Target, an archaeal Lrp/AsnC family transcriptional regulator: MVIGFILISTAPAKEHDVFKSLMNVPEIVELHPLFGEYDLIAKIEARDFNTMGQIVVEKVRSIPGVIDTKTLTGIKFT

Starting binder, a nanobody: QVQLVESGGGLVQAGGSLRLSCAASESISSFFSMGWFRQAPGPEREFVATIIIRYDYTYYRNSVKGRFTISRDNAKNTVYLQMNNMKPEDTAVYYCAANREGFSKRAEDADYWGQGTQVTVSS

Computed backbone of the complex, before any changes:
């Protein structure tokens, strides 16, 4: 199980529609609206990094109103 | 200090209905989201349903879709879980949860919890 964070930019006036769509993505376990350059941040849990990339492309970037995403993968401090 | 108080639990026959209530000690509009988790015998507290308070957006675990409905009444500072067509596997302690910010499907992310109310579905 791996963790990623996705920063999401939405088209004007699409923030709420995108939020609602993201709520229904099973792999998105946490979702927050933001103020600033990005409109939303989502936490994703996936089986592995290849699956995470697939989720971003197929289930996040495909949502009408998503303009851009930036994926940040988690690391463990030792 | 925020308090969440569940009520409405009890014994119901399979196929029956119950409505749970979660009353908050402050305006529920101060929370971004409120929801329900449940714990059957075993270690895990599982997600059931959530509502985004301001926008009335809802999300359900797959096994309860179409049978359970979460709703809110801002005037009463209360969130409800209407449970229809209940099954023995719905037997659990049901917990109300609230978050000040964001939405999470994970129990460990909840900011506030109620005491829980027992729901038992007999066959």
């Amino acid at each position: 199980m791996v963790i990623g964070f996705i920063l999401i930019s939405t088209a004007p006036a699409k923030e709420h529609d995108v939020f609602k769509s993201l709520m229904n993505v099973p792999e998105i376990v946490e979702l927050h609206p933001l103020f600033g350059e990005y409109d939303l941040i989502a936490k994703i849990e996936a089986r592995d990094f290849n699956t995470m990339g697939q989720i971003v492309v197929e289930k996040v970037r495909s949502i009408p109103g998503v303009i851009d995403t930036k994926t940040l993968t988690g690391i463990k401090f030792t | 200090q925020v308090q969440l108080v569940e009520s409405g639990g009890g014994l119901v026959q399979a196929g029956g209905s119950l409505r749970l209530s979660c009353a908050a000690s402050e305006s529920i509009s101060s929370f971004f989201s409120m929801g329900w988790f449940r714990q059957a015998p075993g270690p895990e507290r599982e997600f059931v349903a959530t509502i985004i308070i301001r926008y009335d957006y809802t999300y359900y675990r797959n096994s309860v879709k179409g049978r359970f409905t979460i709703s809110r009444d801002n005037a009463k500072n209360t969130v409800y879980l209407q449970m229809n067509n209940m099954k023995p596997e719905d037997t659990a302690v049901y917990y109300c949860a609230a978050n000040r910010e964001g939405f999470s499907k994970r129990a460990e992310d909840a900011d506030y919890w109620g005491q829980g109310t027992q729901v038992t579905v007999s066959s």

The site spans a target helix (H16, F19, K20, M23, N24), the following loop, and strand residues I28 to P33 and E45. Numbering is sequential along each chain, with no antibody scheme. Binder F32 in CDR1 rests on target F19 and P33, while CDR2 covers the helix with I52, Y55, Y57 and Y59. In CDR3, F103 and K105 pair backbone to backbone with target L31 and V29, and R106 forms a salt bridge with target E45.

All structures and outcomes here are computed predictions, and real binding may differ.

Y57D+E101D+D109T improves predicted affinity over the starting binder. Binder Y57 lies against target K20 and M23; aspartate keeps both contacts and adds a salt bridge to K20 and a hydrogen bond to target H16. Binder D101 gains a backbone hydrogen bond with target H32, and T109 removes a negative charge beside target E30. Better charge matching plausibly helps, though this variant cannot separate the changes. It becomes the baseline.

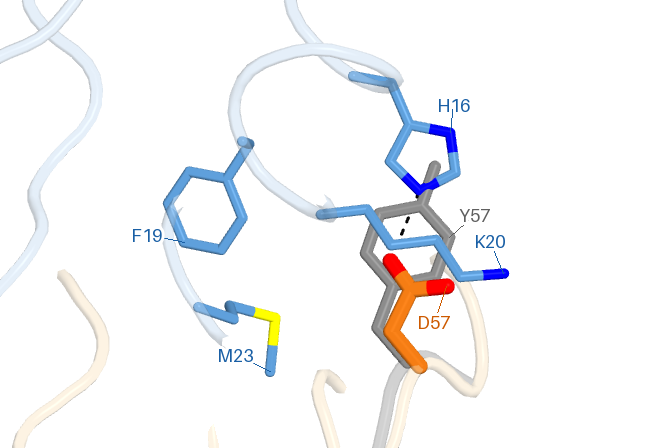
Y57D, with the old side chain in gray, the new one in orange, and target H16, F19, K20 and M23 in blue. In every panel, a dashed line is a polar contact in that particular model; the discussion ignores those that don't recur across predictions.

The sequence containing T50G+D57E+S104W is predicted to bind far more loosely than the baseline. In the baseline, binder D57 engages the target helix, T50 grazes target M23, and S104 lightly meets target V29 and E30. The variant cannot be placed reliably, so there are no new contacts to show which change is responsible.

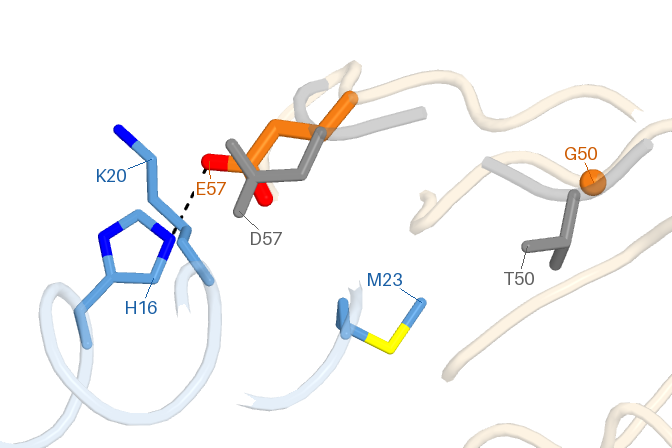
D57E and T50G, with target H16, K20 and M23.

It would seem that F103H leaves modelled affinity lower. Binder F103 nestles against target F19, M23 and L31. Histidine retains the backbone bond to L31 but packs only against M23, and binder I52 and D57 lose touch with that methionine. A smaller, more polar ring probably suits this hydrophobic patch less well.

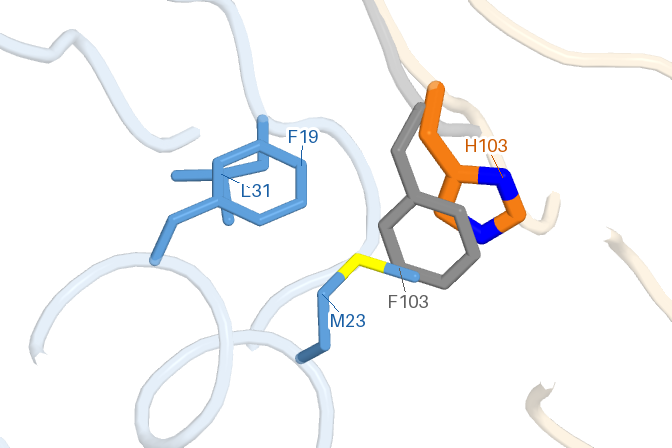
F103H, with target F19, M23 and L31.

When you put D101E into the binder, predicted affinity roughly holds. Restoring glutamate trades the backbone hydrogen bond with target H32 for a glancing contact. That bond seems to matter little, which points to Y57D, D109T or both as the source of the earlier gain. The baseline keeps D101.

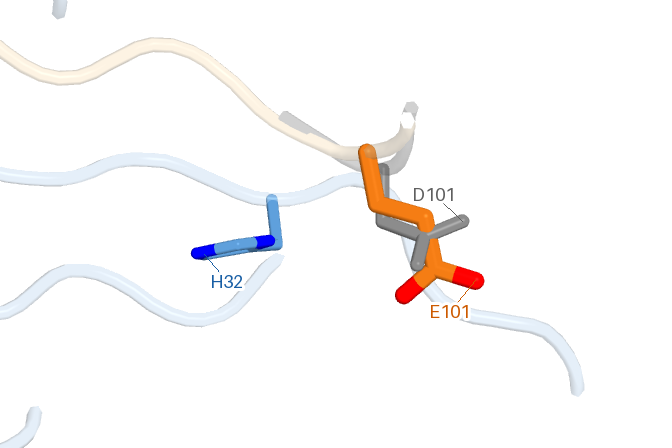
D101E, with target H32.

S104Y versus the baseline: about equivalent in computed binding. Where serine only brushes target V29 and E30, tyrosine lies against target E30 and H32. There appears to be room for a ring, but the added contact brings no clear benefit, and S104 stays.

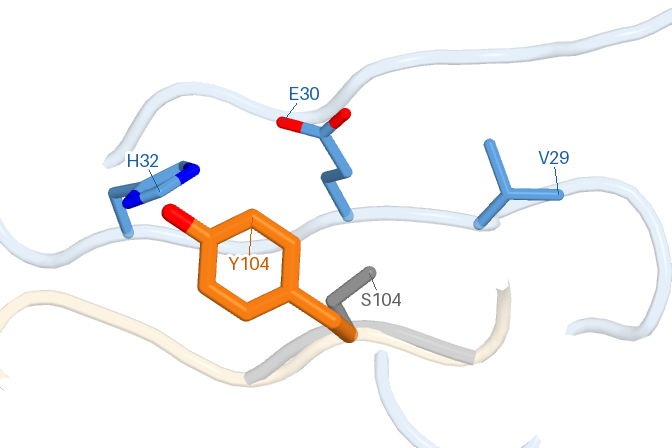
S104Y, with target V29, E30 and H32.

With Y59K, predicted binding weakens. Tyrosine covers target M23 and N24; lysine keeps M23 and hydrogen bonds to its backbone, but gives up N24. Binder K105 also exchanges its bonds to the backbone of target M23 and V25 for bonding to P26, and binder F103 loses its packing against target L31. The new lysine may cost more by unsettling its neighbors than it gains itself.

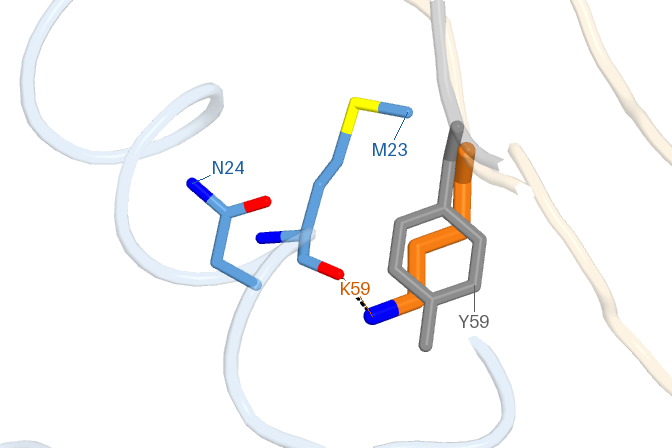
Y59K, with target M23 and N24.

N99L improves predicted affinity. Neither residue at this CDR3 position touches the target consistently, although binder T109 gains a hydrogen bond to target E30. Leucine may help settle the loop, an indirect effect that the contacts cannot establish. L99 joins the baseline.

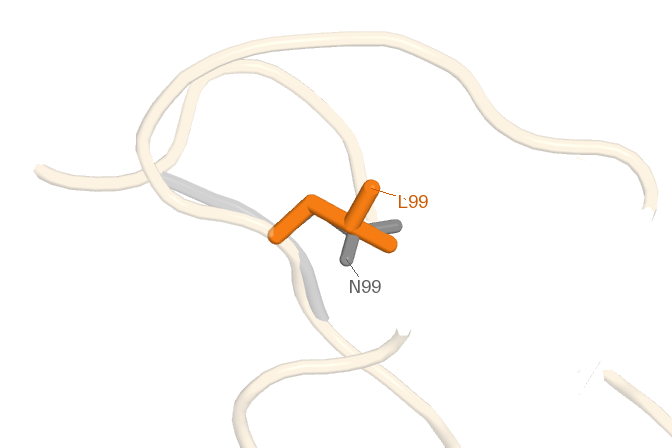
N99L, with no target residue near enough to draw.

The sequence containing F103I is expected to bind more loosely. Isoleucine meets the same target residues as phenylalanine, F19, M23 and L31, and keeps the backbone bond. The losses appear in CDR2: binder I52 leaves target M23, Y59 leaves target N24, and D57 loses its salt bridge to target K20. Taken with F103H, this suggests that the position needs the shape of the phenyl ring as well as its hydrophobicity.

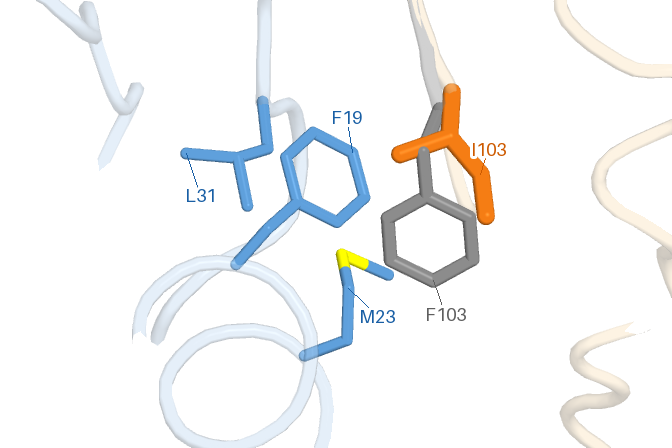
F103I, with target F19, M23 and L31.

R54S+L99N+D101E would seem to leave computed affinity lower. Binder positions 54 and 99 have no lasting target contact before or after. Position 101 loses its bond to target H32, T109 its bond to target E30, and F103 its contact with target F19. Since D101E alone is about neutral, undoing N99L is a likely cause, though R54S may contribute.

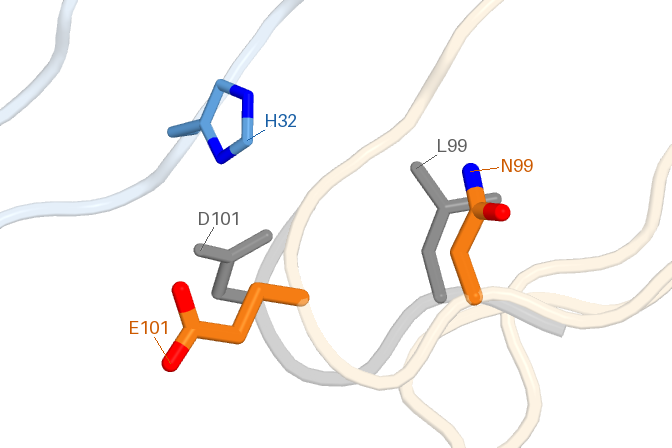
D101E and L99N, with target H32.

When you put S104V into the binder, predicted affinity falls sharply. In this baseline, serine hydrogen bonds to the backbone of target V29. Valine instead leans on target E30, while binder T109 loses its bond to E30 and F103 its packing against target L31. Tyrosine is tolerated here, so size alone is an unlikely explanation. Valine's branching close to the backbone may disturb how CDR3 lies along the target strand.

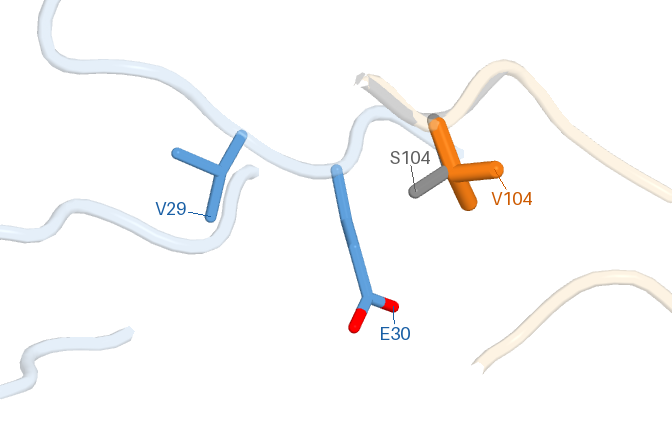
S104V, with target V29 and E30.

D101S+K105I+T109R versus the baseline: far weaker in modelled binding. The binder K105 side chain donates hydrogen bonds to the backbone of target M23, V25 and I28. Isoleucine cannot, although it keeps the backbone pairing with target V29. Binder S101 only skims target H32, and the salt bridge from binder D57 to target K20 disappears. A new salt bridge from R109 to target E30 does not compensate. Losing the lysine is a plausible main cause, but it is not isolated.

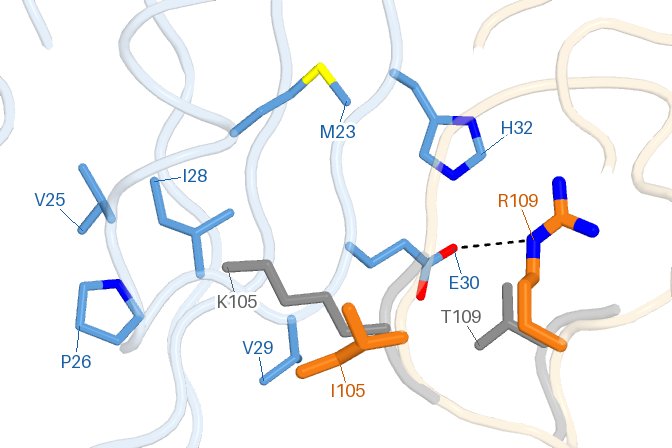
K105I and T109R, with target M23, V25, P26, I28, V29, E30 and H32.

With D57S+F103I+K105Y, predicted binding weakens greatly. The changes remove the charge facing target K20, the ring on the hydrophobic patch and the amine that bonds to the target backbone. No dependable bound arrangement emerges. F103I alone costs less, so the other changes probably add to the damage.

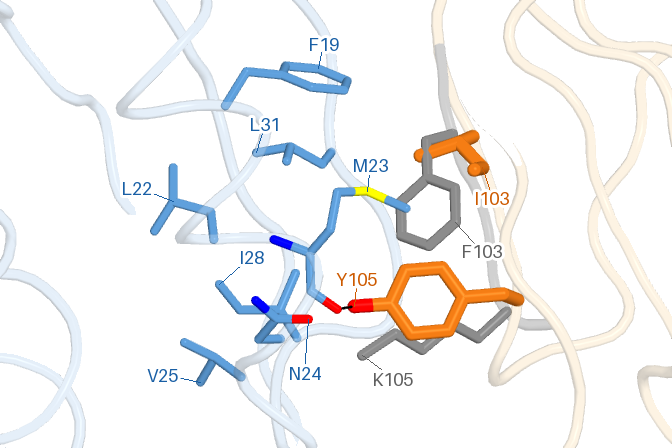
K105Y and F103I, with target F19, L22, M23, N24, V25, I28 and L31.

I52P greatly worsens predicted affinity. Binder I52 spans target F19 and M23, whereas proline reaches only M23, and binder F103 loses F19 as well. Besides leaving that ring less covered, proline restricts the backbone and lacks an amide hydrogen, which may distort CDR2.

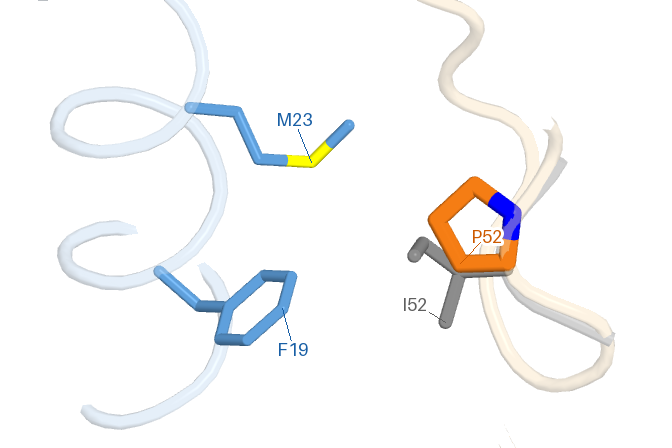
I52P, with target F19 and M23.

The sequence containing I52L is predicted to bind about as tightly as the baseline. Leucine preserves contact with target F19 and M23, although binder D57 no longer packs against target H16. A similarly sized aliphatic side chain seems sufficient. The baseline retains I52.

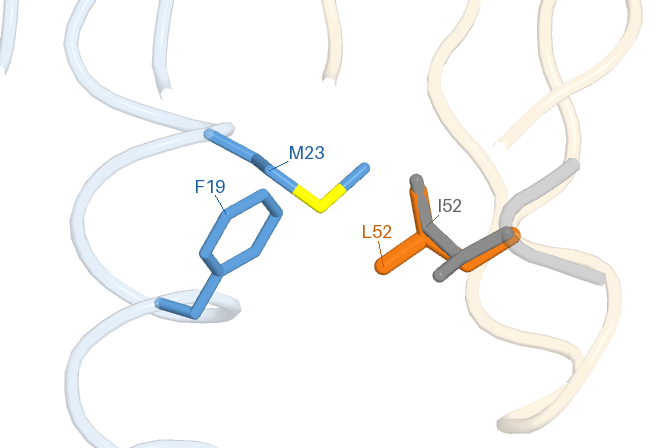
I52L, with target F19 and M23.

It would seem that F32Y+F103L+S104K leaves expected affinity far lower. In the baseline, binder F32 and F103 share target F19, and S104 bonds to the backbone of target V29. Altering them together may upset both the hydrophobic patch and the strand pairing, but the variant's placement is too uncertain to tell.

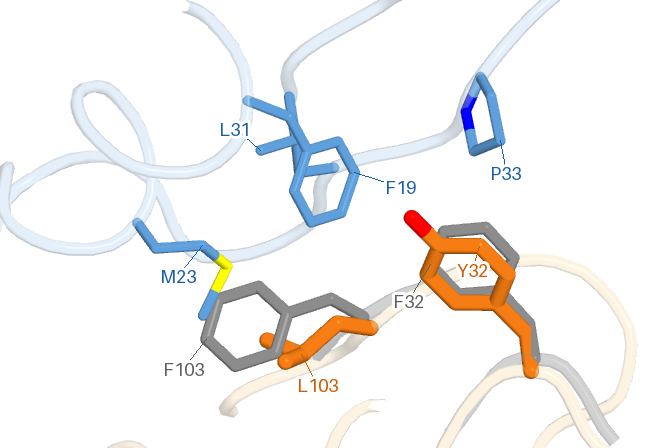
F103L and F32Y, with target F19, M23, L31 and P33.

When you put A110Y into the binder, predicted affinity rises. Neither alanine nor tyrosine at this CDR3 position makes sustained contact with the target, and the only difference elsewhere is that binder Y59 leaves target N24. The contacts do not explain the gain. Y110 is carried forward.

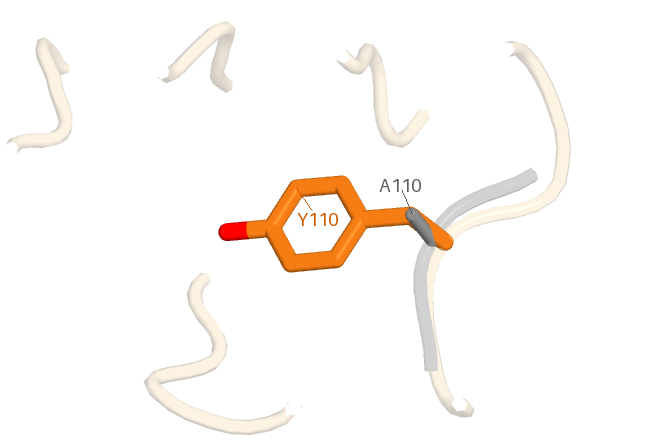
A110Y, with no target residue close enough to show.

The best design overall is Y57D+N99L+E101D+D109T+A110Y, with a confidently modelled interface and far stronger predicted binding than the start: QVQLVESGGGLVQAGGSLRLSCAASESISSFFSMGWFRQAPGPEREFVATIIIRYDDTYYRNSVKGRFTISRDNAKNTVYLQMNNMKPEDTAVYYCAALRDGFSKRAETYDYWGQGTQVTVSS

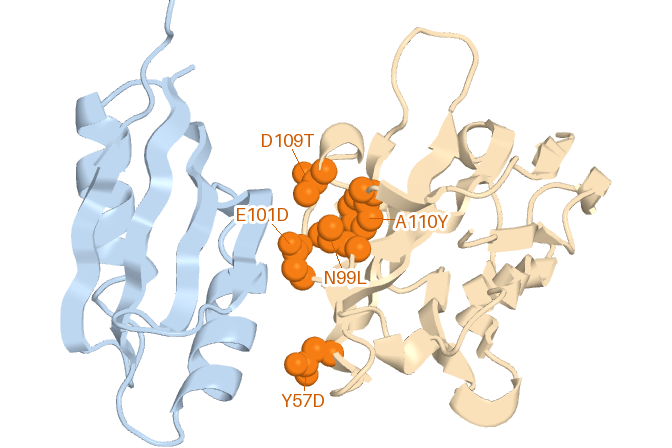
The final complex, with the target in pale blue, the binder in pale orange and the side chains that differ from the start as orange spheres.

Against this target, the predictions favor hydrophobic cover over F19, M23 and L31, supplied by phenylalanine at binder 103, isoleucine or leucine at 52, and the flanking rings of F32 and Y59. They favor a CDR3 paired with the target strand, with serine or tyrosine at 104 and, probably, lysine at 105 to bond to the target backbone at the end of the helix. Aspartate at binder 57 near target H16 and K20, and neutral threonine at 109 beside target E30, also appear helpful, though neither is tested alone. Binder Y55 and R106 keep their contacts but are never varied. Away from direct contact, L99 and Y110 each improve predicted binding.

The predictions disfavor proline at binder 52, lysine at 59, histidine or isoleucine at 103, and valine at 104. Even a change that adds a hydrogen bond or salt bridge can fare worse when neighboring contacts are lost with it.